Q: The target is hemerythrin from Telmatospirillum sp.

Target sequence: MPATPTDILMAEHRIIEKVIAAMRRFADALSSGQDVDRPALAGMVPFMRQFADAHHHGKEEHRLFPVLVACGLPAENGPVQVMCSEHEIGRQLVGDLAAAIDAYGPGAPEDARRTLAEALLAIADFYSQHIWKEDNVLFPMAGRVLDPDSVAGVLAAFSEVTMPEDQRQAFISYADGL

Starting minibinder: RELTPEELKEAGRRAYKWVKEIYKDEELSPEQREMLERFGKGDVSEEELRKFIRETLPPFFSPEVTLEQFYKFLKKV

Co-folded model of the target and the binder:
Amino acid sequence: MPATPTDILMAEHRIIEKVIAAMRRFADALSSGQDVDRPALAGMVPFMRQFADAHHHGKEEHRLFPVLVACGLPAENGPVQVMCSEHEIGRQLVGDLAAAIDAYGPGAPEDARRTLAEALLAIADFYSQHIWKEDNVLFPMAGRVLDPDSVAGVLAAFSEVTMPEDQRQAFISYADGL
Amino acid sequence: RELTPEELKEAGRRAYKWVKEIYKDEELSPEQREMLERFGKGDVSEEELRKFIRETLPPFFSPEVTLEQFYKFLKKV
Repeated sequence: MPATPTDILMAEHRIIEKVIAAMRRFADALSSGQDVDRPALAGMVPFMRQFADAHHHGKEEHRLFPVLVACGLPAENGPVQVMCSEHEIGRQLVGDLAAAIDAYGPGAPEDARRTLAEALLAIADFYSQHIWKEDNVLFPMAGRVLDPDSVAGVLAAFSEVTMPEDQRQAFISYADGL
Repeated sequence: RELTPEELKEAGRRAYKWVKEIYKDEELSPEQREMLERFGKGDVSEEELRKFIRETLPPFFSPEVTLEQFYKFLKKV
């Protein structure tokens, strides 16, 4: 059975959630005075920027959401605009995380560790709620709004915006190993 | 534009149906369940519908959303 556009996006949410769970575990470890796996920490920003944002949100913003609006969802003040605004907030939070990681060097002082833990939790909490809204509200609604021709068009558009398969698999393996 | 009384009743009924698809009963407070039962019967004011959007739903609409925009959305879901 061919996957729908929202099936593809929801499968990506499951991958993103693995990184989110690791962010919570790292924040807990830092708050308990423990160090964290630095290579794993360093991989979080590229994952969020490239897999979660450029690839995943890119499909949503440039391929799915415009079709939802064309099919009758409000262009302004409703779920499409709100989700896009939340993607921008997420970008800012990832920037905060990147700065916090830069400050977390060997022998990092307590305030740098606290700032990092806070940055990790901010992303994890924000993205968990964001994903919940997409999984449970927006994507089921998309299934009601999109007719078969629109579904086919969005699937074709997803195929045009591709992350290299080797890179995609590397991000999936990274998430799996956390 | 403002909703007609008939549109407002329909918005309440549609909001009730939609929330039942989103939430399990145990995820709603007794007060929220009572409000939604009234909405399901068409017993809703504009003020109550605006409060529903702001406080009962997850953050899904901007503060600038009008009741007409919300009603149009409800007709799609």

A: Every structure and binding outcome here comes from prediction, and nothing has been measured.

Q: What does E21->D/F60->R/E64->L do to the starting design?

A: It brings a large predicted loss, with no reliable placement on the target. In the starting design, our reference, binder F60 rests against the target's P79, M83, K133, V137 and L138. Arginine would put a positive charge into that mostly nonpolar patch, beside a lysine. Shortening binder E21 could also strain its salt bridge to target R144, while E64 only grazes target N77. The mutations come together, so none can be blamed alone.

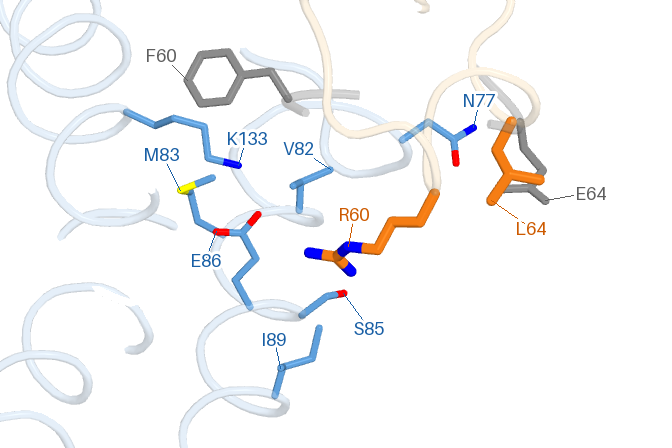
F60->R/E64->L laid onto the reference pose near target N77, M83 and K133, with old side chains gray, new ones orange and target residues blue. These views use one predicted model apiece and draw its polar contacts as dashes; the text goes by what most predictions agree on, which may be fewer bonds.

Q: How does F61->A/E64->Y fare?

A: The modelled interface deteriorates sharply, and the binder finds no dependable pose. Its loop residue F61 normally lies over the target's G78 and P79, where a tiny glycine and a proline ring offer a good seat for an aromatic face. Alanine would leave that seat uncovered, though the bulky tyrosine at 64 may also contribute.

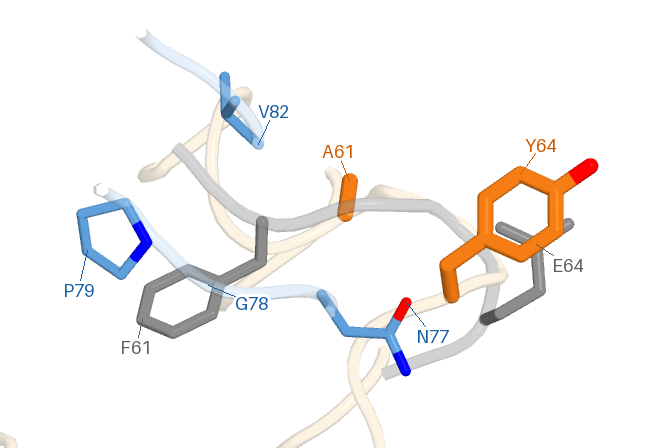
F61->A/E64->Y laid onto the reference pose beside target N77, G78 and P79.

Q: What about P59->D/E64->S/Q69->E?

A: This variant is predicted to bind far better and becomes the reference. Binder P59 offers the target's K133 a backbone hydrogen bond, whereas D59 lies against that lysine and forms a salt bridge, despite the like charge of target E86 nearby. Binder S64 still only brushes target N77, and E69 gives up the glutamine's hydrogen bond to it. Binder P58 also loses contact with target K133, and F60 with M83 and L138. The new charge pair is a plausible source of the gain, but it is not tested alone.

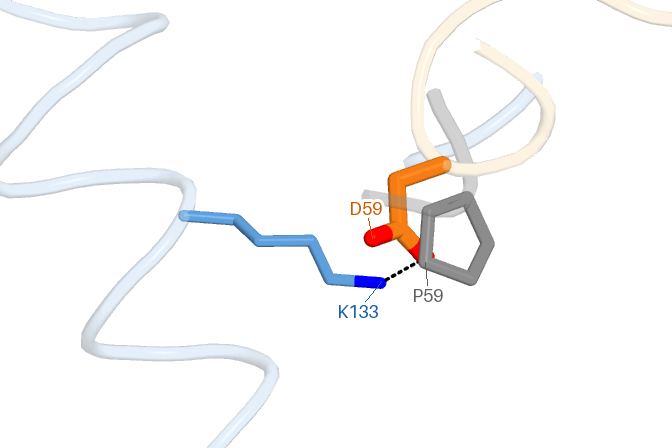
P59->D beside target K133.

Q: And E21->Y/S64->Y?

A: That is a predicted loss, so the reference stands. At position 21 in the binder's first helix, tyrosine trades the salt bridge with target R144 for glancing contact with P140 and R144. Y64 touches target N77 as lightly as serine does. Giving up a charge pair for so little probably explains the decline.

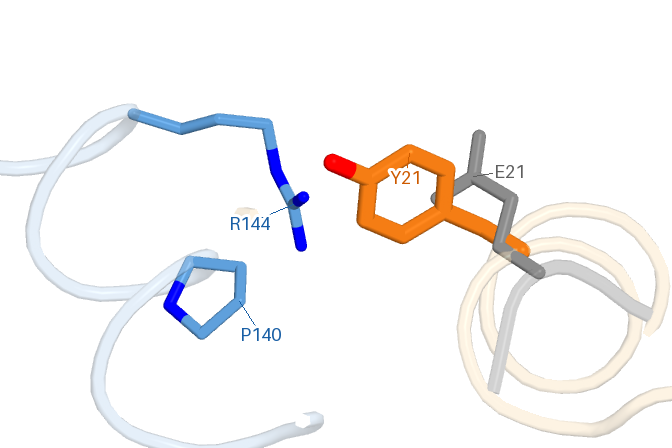
E21->Y near target P140 and R144.

Q: What happens with P58->A/F60->W?

A: The modelled interface improves, and both mutations are carried forward. Binder W60 meets the same target residues as the phenylalanine it replaces, P79, K133 and V137, and its larger ring may cover them more fully. Binder A58 drops the proline's faint contact with target V82 and could let the loop relax. Meanwhile, binder D59 exchanges its salt bridge and packing with target K133 for a backbone hydrogen bond and is no longer close to E86. The salt bridge therefore appears dispensable.

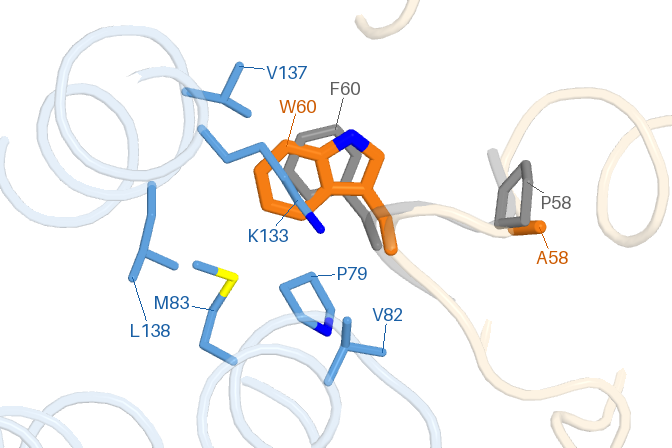
P58->A/F60->W with target P79, V82, K133 and V137.

Q: How does I22->V/V65->M compare?

A: It is a predicted gain and gives us a new reference. Binder V22 keeps the isoleucine's contact with target V137. In the binder's loop, V65 reaches only target N77, while the longer, flexible methionine also lies against P74. That added nonpolar contact may be the benefit, although the valine at 22 could share the credit. A hydrogen bond from binder E69 to target N77 is lost along the way.

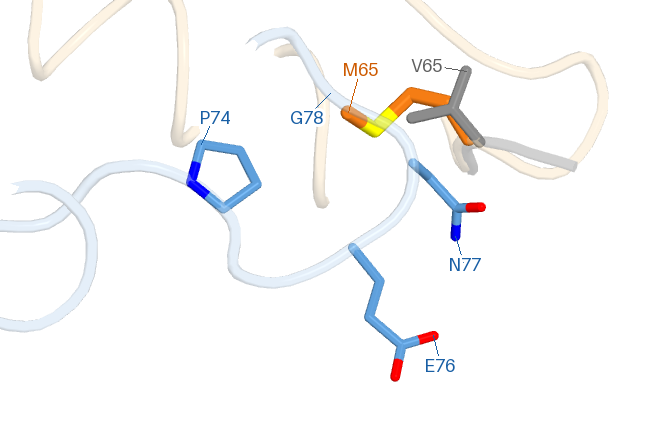
V65->M beside target P74 and N77.

Q: What comes of D59->L/K76->R?

A: Predicted binding is essentially unchanged, and the reference is kept. Binder L59 preserves the backbone hydrogen bond to target K133, which needs no particular side chain. In the binder's fourth helix, K76 hydrogen bonds to the backbone of target C71 and rests on G72 and V145. Arginine does the same and adds a bond to the V145 backbone, but binder E21 loses its salt bridge with target R144. These changes may offset each other.

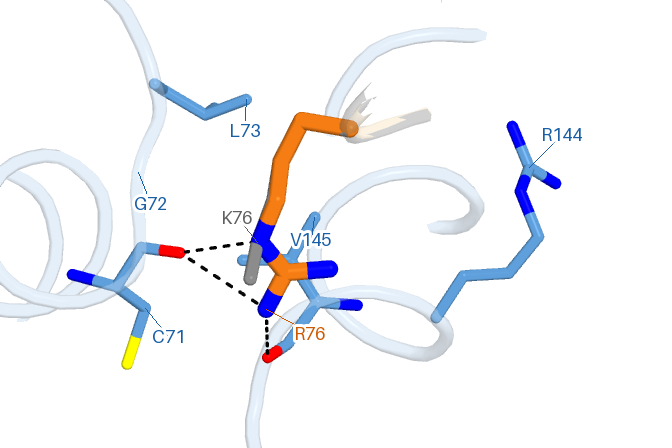
K76->R near target C71, G72 and V145.

Q: What is the result of V22->M/F73->K/V77->E?

A: It is computed to be strongly unfavorable, leaving no convincing complex. In the reference, binder F73 sits among the target's L73, P74, P79 and M141, and binder V77 also leans on M141. Lysine and glutamate would bring charges onto this greasy surface, where shedding water is costly. The methionine at 22 might additionally crowd target V137.

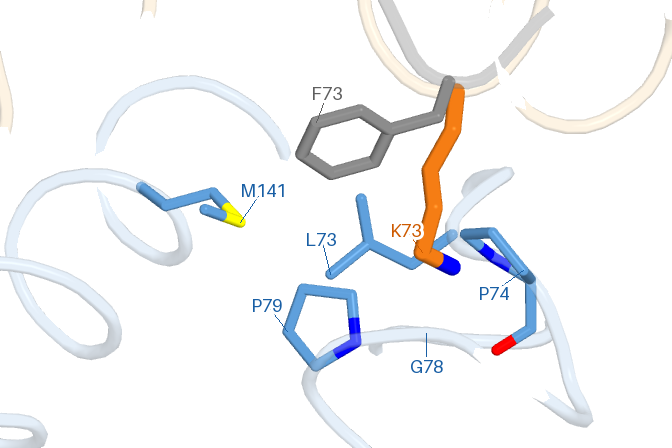
F73->K laid onto the reference pose among target L73, P74, P79 and M141.

Q: And D59->P/W60->Y?

A: The variant is predicted to bind much worse. Restoring the binder's original proline keeps the backbone hydrogen bond to target K133. Binder Y60 still touches target K133 and V137 but loses the tryptophan's contact with P79. Since phenylalanine also reaches P79, ring size alone is an unlikely explanation. The polar hydroxyl may fit poorly, or the proline may constrain the loop.

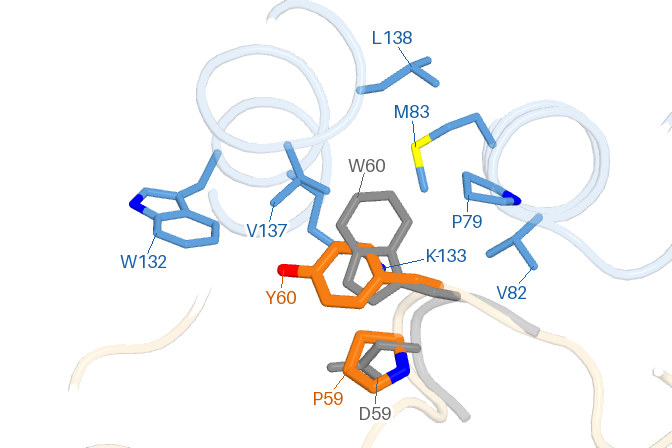
D59->P/W60->Y with target P79, K133 and V137.

Q: What does E21->R/F61->H give?

A: A large predicted loss follows, and the binder's position becomes uncertain. Arginine at 21 would face the target's R144 with a like charge in place of a salt bridge. Histidine at 61 keeps a ring, but a smaller and more polar one, probably less suited to covering target G78 and P79. Either change could be responsible.

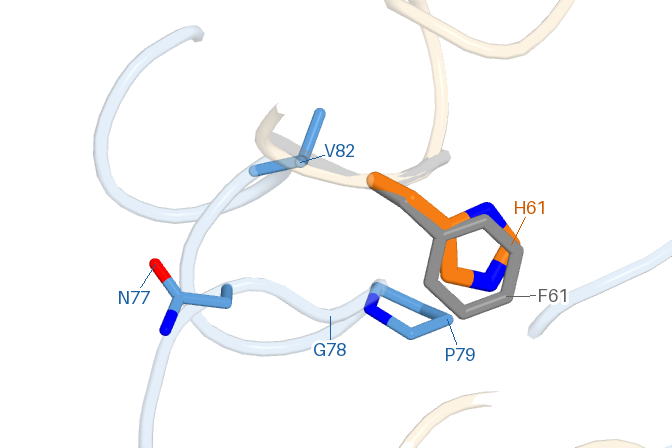
F61->H near target G78 and P79.

Q: How about D59->H/S64->T/K76->L?

A: The modelled interface deteriorates badly. Binder H59 retains the backbone bond to target K133, and T64 even gains a hydrogen bond to target N77. Binder L76 nestles against the target's G72, L73 and V145, but its side chain cannot donate the lysine's hydrogen bond to the C71 backbone. That missing bond may matter, as may histidine near a lysine, though the contacts hardly account for so large a drop.

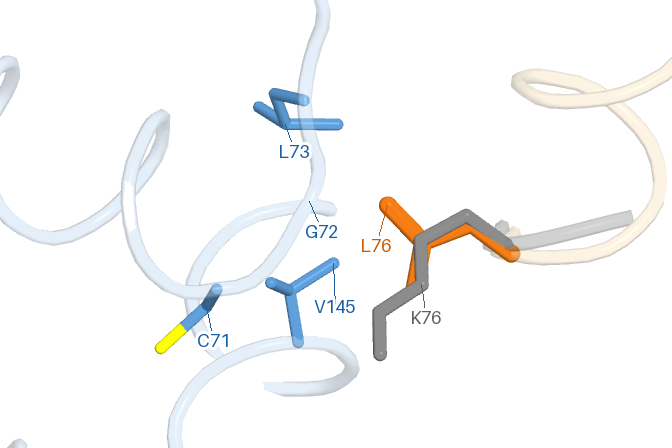
K76->L beside target C71, G72, L73 and V145.

Q: What does M65->G/V77->P do?

A: It is predicted to bind far worse, with no trustworthy pose. Glycine removes the binder side chain that spans target P74 and N77, and probably loosens the loop. Proline at the binder's C-terminus could distort the end of the chain and disturb the valine's former contact with target M141.

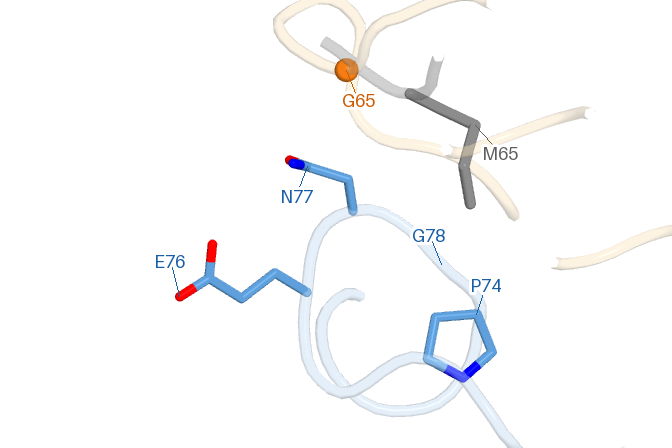
M65->G near target P74 and N77.

Q: And V22->L/F61->L/M65->A?

A: The predicted loss is severe, and no clear binding mode emerges. All the new side chains are nonpolar, which suggests that shape matters as well as greasiness. Binder L61 lacks a flat face for target G78 and P79, A65 is probably too short to reach target P74, and L22 branches differently from the valine and isoleucine that fit against target V137.

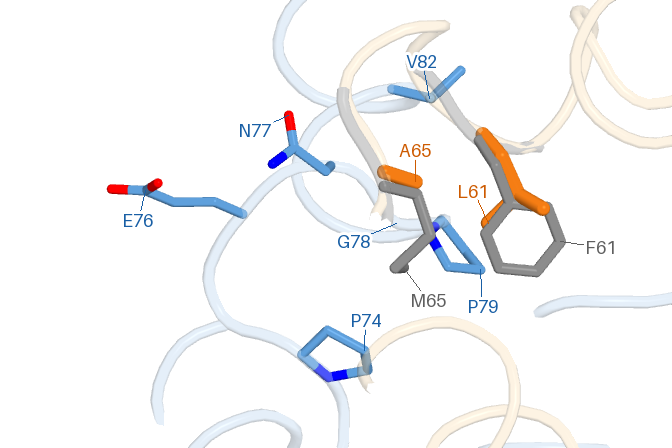
F61->L/M65->A with target P74, N77, G78 and P79.

Q: What happens with F61->H/M65->L/K76->F?

A: This is computed to be highly unfavorable, and the binder does not settle on the target. Histidine again replaces the phenyl ring over target G78 and P79. Binder F76 could not make the side-chain bond to target C71, and L65 may not reach target P74 as methionine does. Both variants with H61 lose their pose, but each carries other suspects.

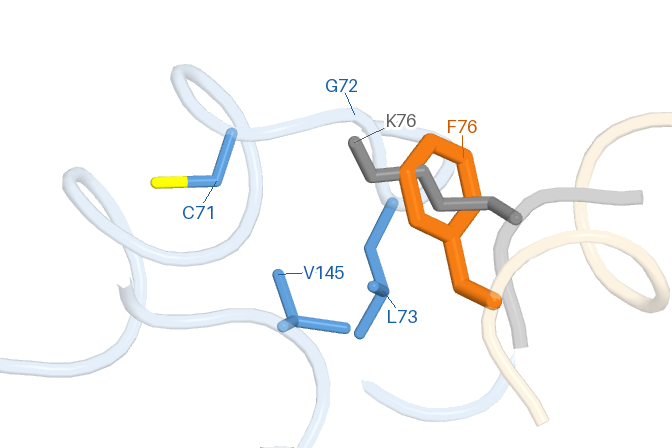
K76->F beside target C71, G72 and V145.

Q: How does S62->Y/S64->M/K76->E fare?

A: The modelled interface becomes much worse. Binder S62 grips target N77 through a backbone-to-backbone hydrogen bond and a further hydrogen bond. Tyrosine keeps the first and loses the second, while adding contact with target Q81 and V82 and a bond to S85. Binder M64 merely skims target N77. Binder E76 keeps only target G72, losing V145 and the bond to C71, probably because a carboxylate cannot donate to a backbone carbonyl. The new contacts do not appear to repay these losses.

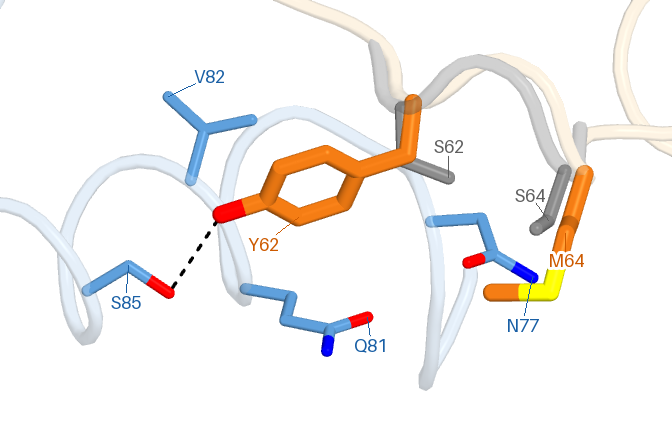
S62->Y/S64->M near target N77, Q81, V82 and S85.

Q: What about D59->L/F61->Y/S64->T?

A: It produces a large predicted loss, without a credible docked arrangement. Binder L59 and T64 each appear in earlier variants that keep a pose, so suspicion falls on Y61. Even an added hydroxyl may disrupt the fit over target G78 and P79, although this remains an inference from combined mutations.

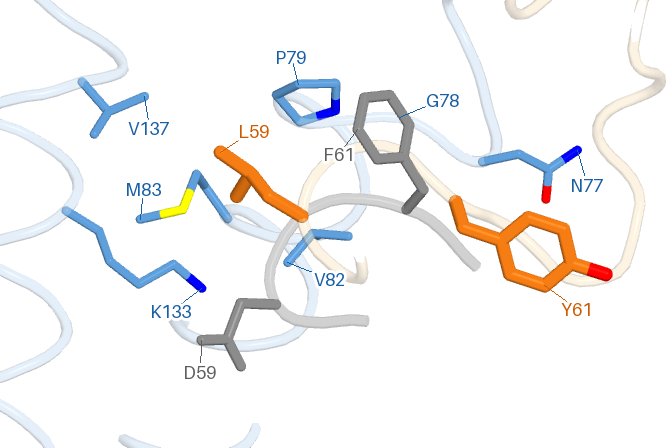
D59->L/F61->Y laid onto the reference pose near target G78, P79 and K133.

Q: And W60->Q/E69->Y?

A: The variant is predicted to bind much worse, and its placement is unreliable. Glutamine replaces the binder's broad ring against target P79, K133 and V137 with a smaller, polar side chain. Binder E69 has only slight contact with target N77, so position 60 seems the likelier cause, though tyrosine at 69 could add crowding.

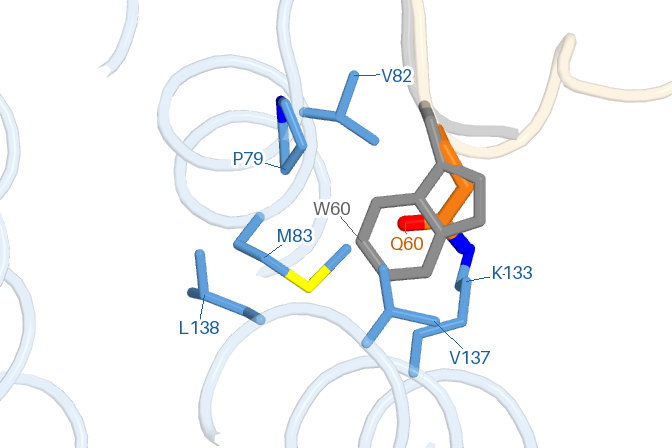
W60->Q with target P79, K133 and V137.

Q: Which design is best overall?

A: It is the reference carrying I22->V/P58->A/P59->D/F60->W/E64->S/V65->M/Q69->E. It is predicted to bind far better than the start, with a confidently modelled interface.

Final minibinder: RELTPEELKEAGRRAYKWVKEVYKDEELSPEQREMLERFGKGDVSEEELRKFIRETLADWFSPSMTLEEFYKFLKKV

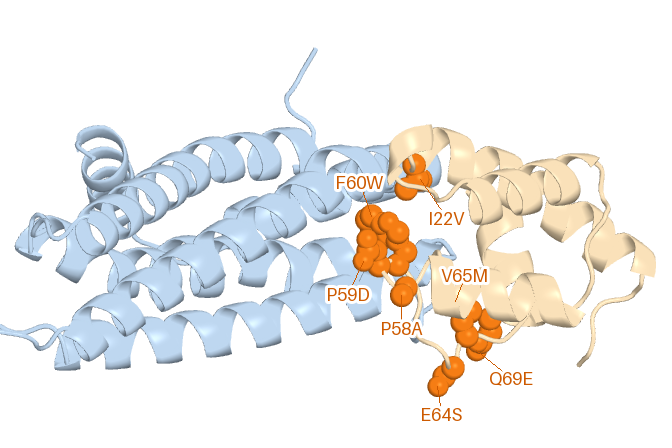
The whole final complex, with the target pale blue, the binder pale orange and side chains that differ from the start as orange spheres.

Q: What does this target want from a binder?

A: The predictions favor aromatic, largely nonpolar side chains around the target's P79: binder W60 reaching toward K133 and V137, F61 over G78, and F73 beside L73, P74 and M141. Further nonpolar contacts come from binder V22 on target V137, M65 on P74, and W18 and V77 on M141.

Around that core, they favor a small serine at binder 62 hydrogen bonding to target N77, glutamate at 21 facing target R144, and lysine or arginine at 76 donating to the target's C71 backbone. Aspartate at binder 59 accompanies a large predicted gain, but in the final design that position bonds to target K133 through its backbone. Binder positions 58, 64 and 69 offer little direct contact.

The predictions argue against replacing F61, putting polar or charged groups at 60, 73 or 77, cutting 65 down to glycine or alanine, and removing the acid at 21 or the hydrogen-bond donor at 76. Because every variant combines mutations, these preferences are inferred from patterns across variants.